Mutating a nanobody against a cytochrome c domain

The target was a cytochrome c domain-containing protein from Thermodesulfobacteriota: MQVPWNEFRTIILLVSISALIAGCSTPQGNPEDGKRWYTMHNCFACHGPNGNDGKAPEINQPQMNFRSFLSIIRDANSPIMPKYPEEKIPKQDVADIYAWLKSK

The starting binder was a nanobody (VHH): QVQLVESGGGLVQAGGSLRLSCAASGSIFSINTVGWYRQAPGKERELVAAIGVRDGSTYYADSVKGRFTISRDNAKNTVYLQMNSLKPEDTAVYYCAAFNSDIRRLYWGQGTQVTVSS

The site centred on a largely helical stretch of the target, where W37, M40 and F44 offered hydrophobic surface among the more polar K35, R36, T39, H41 and N42. Target K88, P90 and D93 formed an adjoining patch. Residues are numbered sequentially along each chain, not by an antibody scheme. All structures and binding effects here were predicted, and none was measured.

Each round mutated the baseline, meaning the best design up to that point.

1. G35→H in CDR1, T58→L in CDR2 and R104→K in CDR3 were made together. G35 had grazed target M40, T58 had grazed target F44, and R104 had rested against target K88 and P90. Carrying these mutations, the binder formed a weaker predicted interaction than the baseline, which was retained. No reliable binding pose emerged, and the loss could not be assigned to any one change.

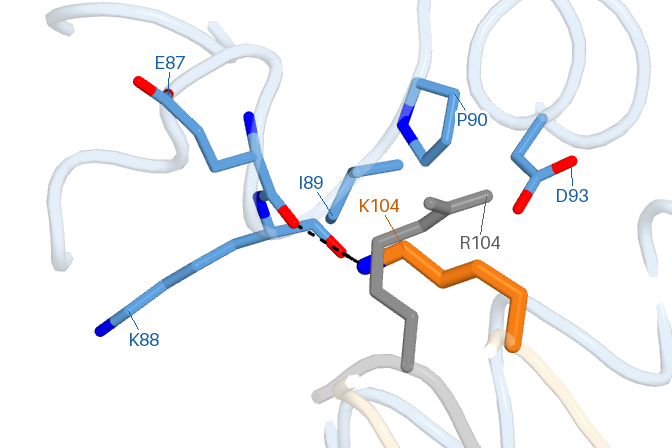
R104→K near target K88 and P90, with the old side chain in gray, the new one in orange and target residues in blue. Each close-up shows one of several predicted models, with close polar atoms joined by dashes; only those that persist from model to model count as bonds in the text.

2. Consider N32→L in CDR1, where asparagine had hydrogen-bonded to target N42 and the backbone of target M40. Relative to the baseline, predicted affinity was raised, and the mutation was kept. Leucine lay against target H41 and N42, suggesting that nonpolar packing was worth more here than hydrogen bonds that water could also supply.

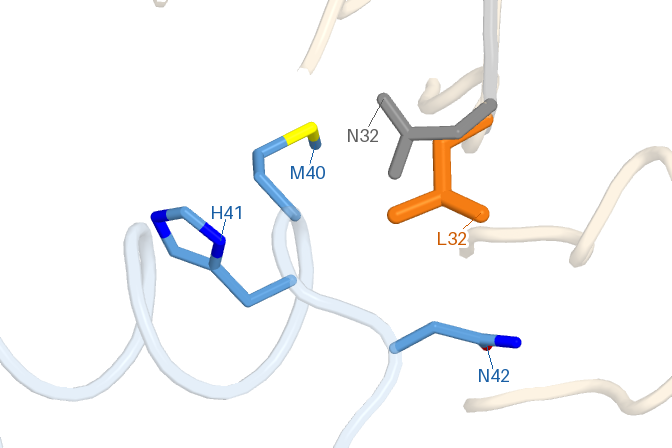
N32→L beside target M40, H41 and N42.

3. F99→L, S101→P and R104→H all altered CDR3. F99 had contacted target W37, M40 and H41, while S101 had brushed target K88. R104 had leaned on target K88 and P90 and hydrogen-bonded to the E87 backbone. The mutant's predicted binding was enhanced, and all three changes were carried forward. L99 still met target M40 and H41, and P101 made only light contact. H104 nestled among target W37, K88, P90 and D93, hydrogen-bonding to H41, D93 and the K88 backbone. Elsewhere, binder Y59 gained a hydrogen bond to target K35, and binder Y37 lost one to target R36. The histidine ring plausibly suited this partly polar pocket, but its contribution was not isolated.

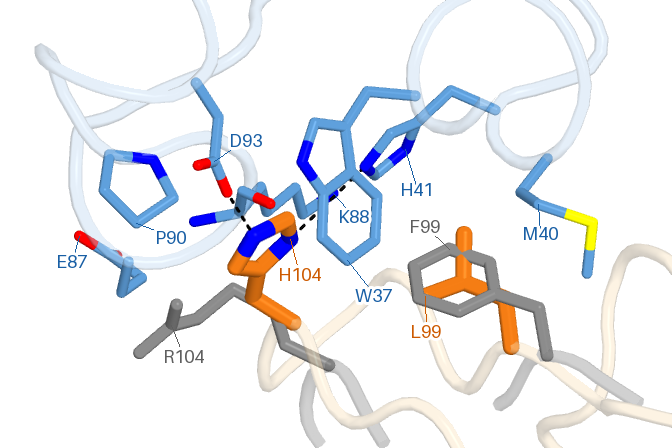
R104→H and F99→L with target W37, M40, H41, K88, P90 and D93.

4. T58→M replaced a CDR2 threonine that had only skimmed target F44. With it, the binder's modelled interaction roughly matched that of the baseline, so threonine stayed. Methionine engaged target F44 no more closely, suggesting that extra length offered little here. Binder H104 and L106 also lost packing against target D93 and M40, respectively.

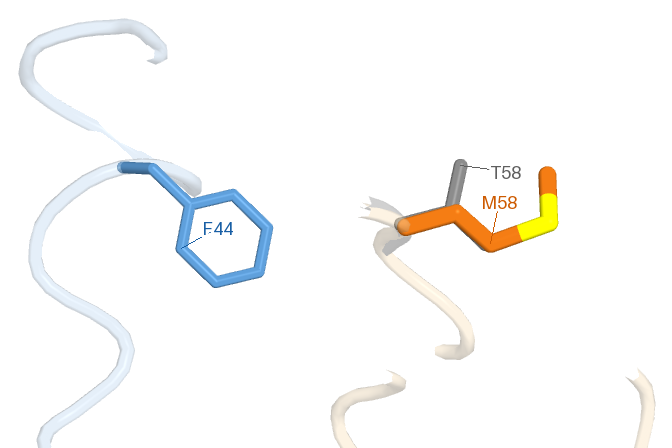
T58→M next to target F44.

5. Take V34→T, G52→A and P101→R, one in each CDR. The old residues had made glancing contact with the target: V34 with M40, G52 with N42, and P101 with H41 and K88. Predicted affinity was sharply lowered, and the set was discarded. The binder could not be placed with confidence, so contacts offered no explanation.

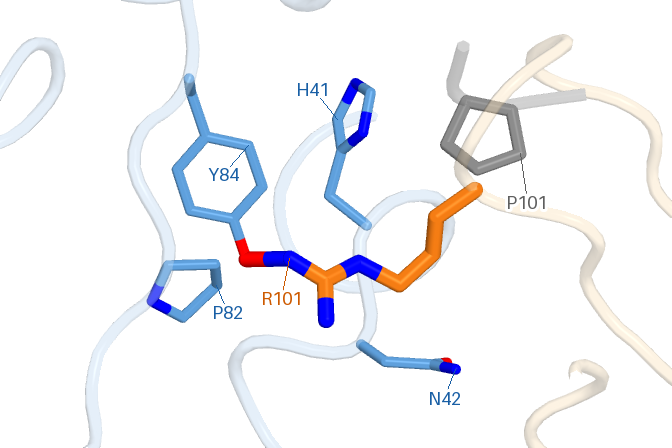
P101→R near target H41, N42, P82 and Y84.

6. L32→N and H104→R restored two starting residues, alongside L106→F in CDR3. L32 had covered target H41 and N42, H104 had occupied the pocket by target D93, and L106 had touched target W37 and M40. This mutant's computed binding was greatly diminished, and the baseline stood. No dependable pose was found. Undoing the favorable leucine at 32 probably contributed, though the three effects could not be separated.

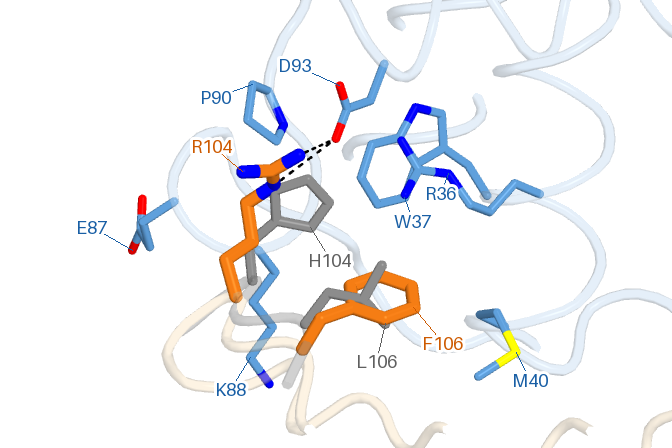
H104→R and L106→F with target R36, W37, M40, K88 and D93.

7. D102→W replaced the CDR3 aspartate that had formed a salt bridge with target K88. Carrying tryptophan, the binder had a far weaker predicted interaction than the baseline, and aspartate was retained. The model settled on no clear pose. Loss of the charge pair, the bulk of the indole ring, or both could have been responsible.

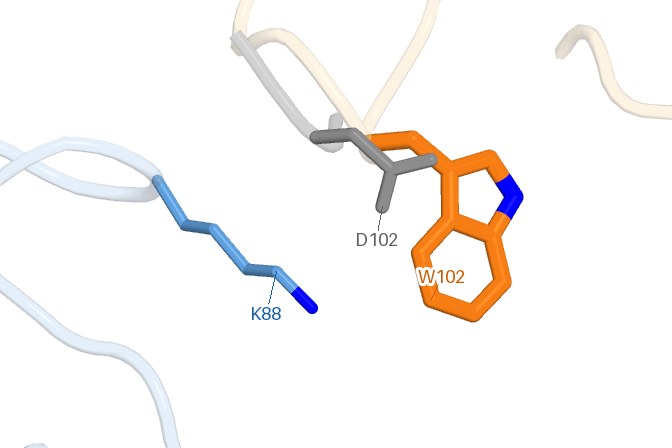
D102→W near target K88, with the variant laid onto the earlier design's pose.

8. Consider S57→F in CDR2, where serine had hydrogen-bonded to target N42 and sat against target A45. Expected affinity was lowered relative to the baseline, so serine stayed. Phenylalanine preserved the A45 contact but had no hydroxyl to offer N42, apparently giving up a polar bond without finding a new partner.

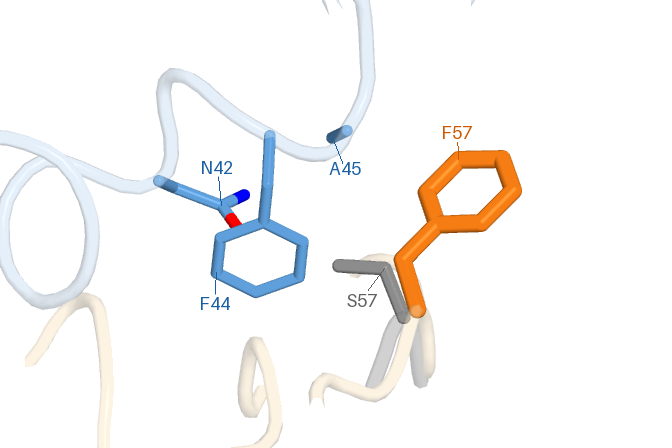
S57→F beside target N42, F44 and A45.

9. L32→V shortened the CDR1 side chain that had lain against target H41 and N42. The mutant's predicted binding was diminished, and leucine was kept. Valine lost both contacts and merely brushed target M40. Binder D55 lost its hydrogen bond to target N42 and binder H104 its packing against target D93, although binder Y37 gained contact with target R36. Taken with round 2, this suggested that the position needed reach as well as hydrophobicity.

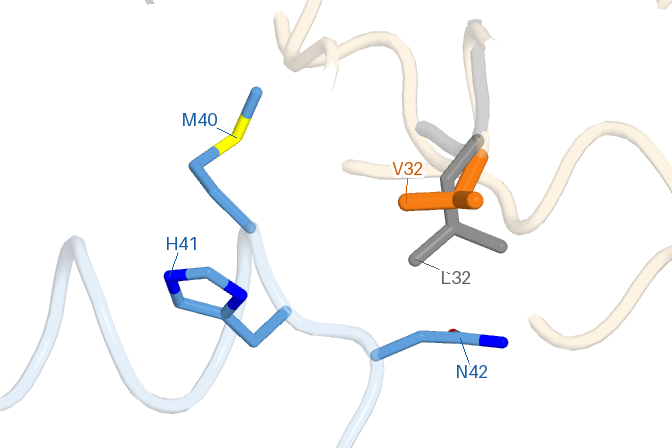
L32→V with target M40, H41 and N42.

10. Y59→E changed a CDR2 tyrosine that had hydrogen-bonded to target K35 and lain across target T39, F44 and P49. Carrying glutamate, the binder formed a stronger predicted interaction and became the new baseline. E59 made a salt bridge with target K35 and a hydrogen bond with T39, while still contacting F44 and P49. Binder Y37 and A50 gained packing against target R36 and F44, respectively. The carboxylate probably complemented the lysine better, while the side chain's methylene groups preserved some nonpolar contact.

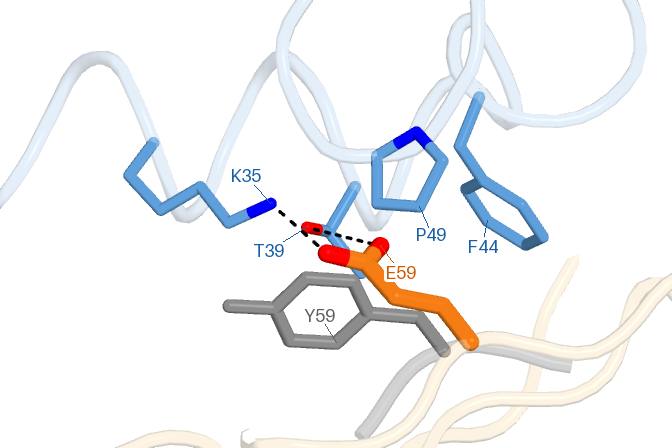
Y59→E among target K35, T39, F44 and P49.

11. Next came T33→D in CDR1, where threonine had both pressed against target M40 and hydrogen-bonded to its backbone. Predicted affinity fell far below the baseline, and the mutation was dropped. There was no trustworthy pose to inspect, but burying a negative charge beside methionine would likely be costly.

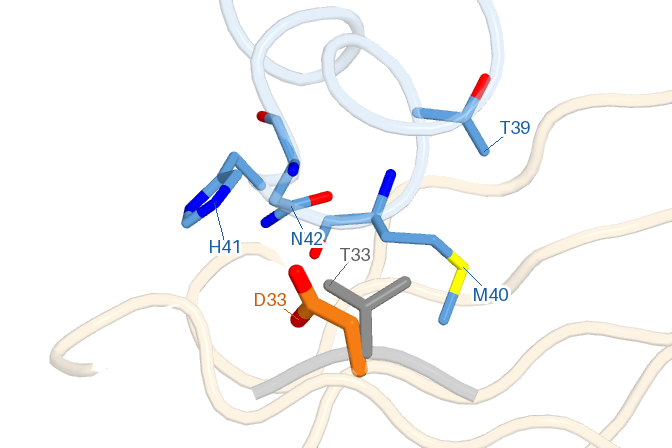
T33→D near target T39, M40, H41 and N42, with the variant laid onto the earlier design's pose.

12. L99→F and H104→R, both reversions, were combined with L106→F. L99 had contacted target M40 and H41, H104 had hydrogen-bonded to target D93 and the K88 backbone, and L106 had met target W37 and M40. The mutant's modelled binding was severely diminished, leaving the baseline unchanged. No convincing complex was obtained. Three larger side chains may together have crowded the CDR3 contact surface.

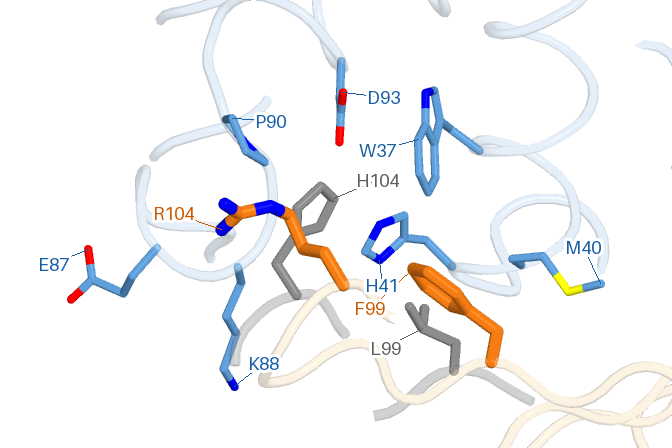
H104→R and L99→F with target W37, M40, H41, K88 and D93.

13. G35→N added a side chain where the binder's glycine had just reached target M40. With asparagine, the predicted interaction was far weaker than that of the baseline, so glycine stayed. The binding geometry was left uncertain. There may have been little room for a side chain here, which would also fit round 1, where histidine was among the changes.

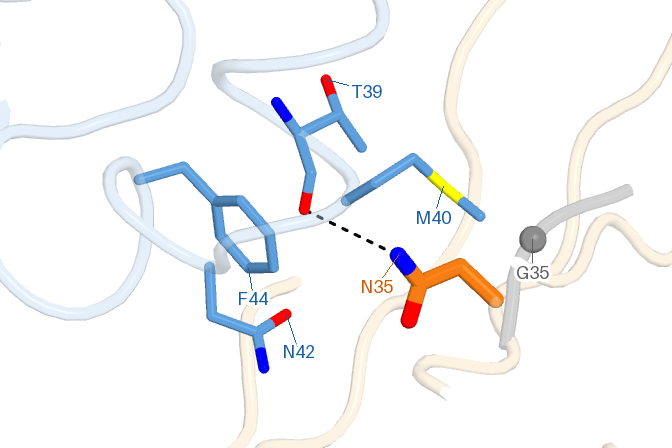
G35→N near target T39, M40, N42 and F44.

14. Consider A97→L at the base of CDR3, where alanine had made faint contact with target M40. Computed affinity was greatly lowered, and alanine was retained. No pose could be assigned reliably. Leucine may have crowded the methionine or disturbed the binder's own packing, since a light contact need not mean spare room.

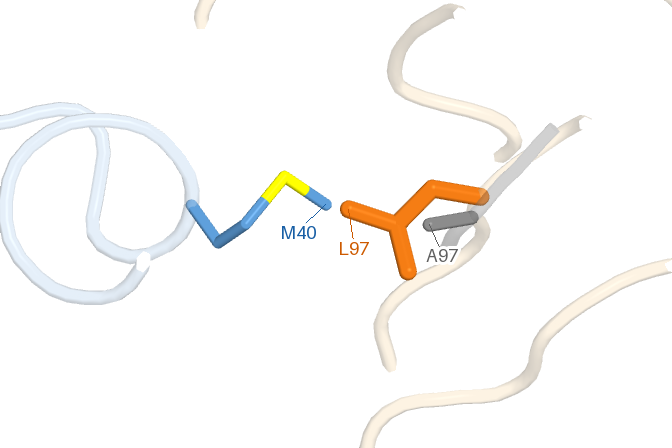
A97→L near target M40, with the variant laid onto the earlier design's pose.

15. G52→N altered a CDR2 glycine that had skirted target N42 and F44. The mutant's predicted binding was diminished, and it was not adopted. N52 packed against and hydrogen-bonded to target N42, and binder H104 gained a hydrogen bond to target H41. However, binder D55 and S57 lost their bonds to target N42, and binder A50 lost its packing against target F44. The new side chain seemed to displace a better arrangement.

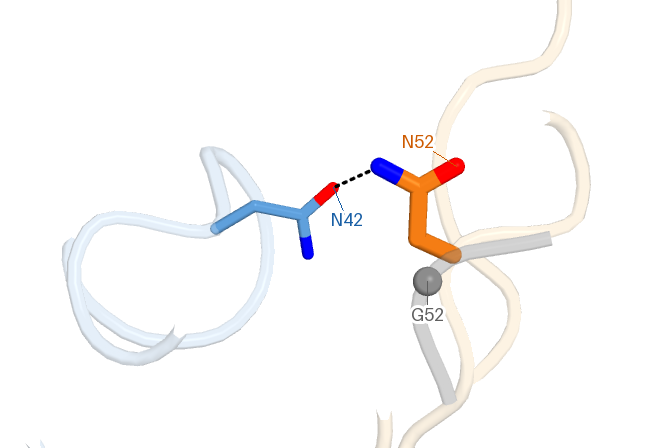
G52→N beside target N42.

16. L106→F, now alone, enlarged the leucine that had rested on target W37 and M40. Carrying it, the binder formed a weaker predicted interaction than the baseline, so leucine remained. Phenylalanine kept both contacts and added target R36, but binder H104 lost packing against target D93, hinting that the ring unsettled the neighbouring pocket. The steeper decline in round 12 suggested that the paired reversions there had added a cost of their own.

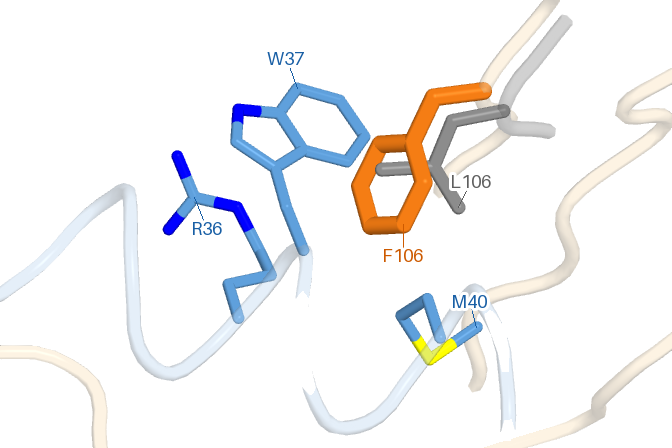
L106→F with target R36, W37 and M40.

The best design overall was the baseline set in round 10, carrying N32→L, Y59→E, F99→L, S101→P and R104→H. Its predicted binding was far better than the starting nanobody's, although its interface was modelled with only moderate confidence.

Its sequence was: QVQLVESGGGLVQAGGSLRLSCAASGSIFSILTVGWYRQAPGKERELVAAIGVRDGSTEYADSVKGRFTISRDNAKNTVYLQMNSLKPEDTAVYYCAALNPDIHRLYWGQGTQVTVSS

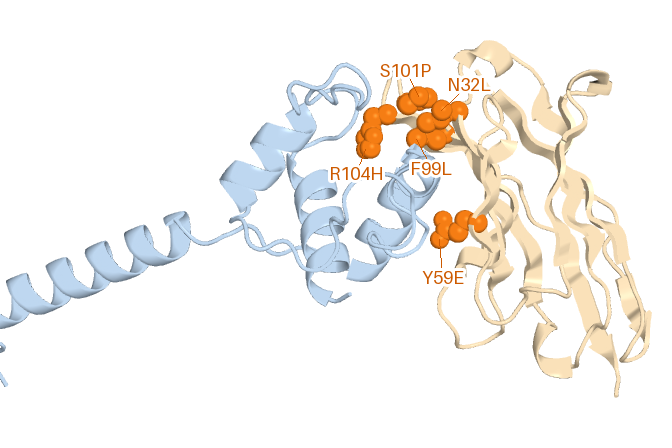
The whole final complex, with the target in pale blue, the binder in pale orange and side chains that differ from the start as orange spheres.

For this target, the predictions favored moderately sized hydrophobic side chains around target W37, M40 and H41: leucines at binder positions 32, 99 and 106, with T33 bonding to the M40 backbone. Binder framework residues Y37, L47 and W108 extended this surface along the helix.

Around that core, they favored matched polar partners: binder E59 for target K35 and T39, D102 for target K88, D55 and S57 for target N42, and H104 for the pocket by target D93. Support for L99, P101 and H104 came only from combined mutations.

The predictions disfavored the larger residues tried at binder G35, G52 and A97, a negative charge at 33, the shorter valine at 32, and aromatic rings at 57, 102 and 106. Added contacts did not help when they came with the loss of established ones around target N42 or D93.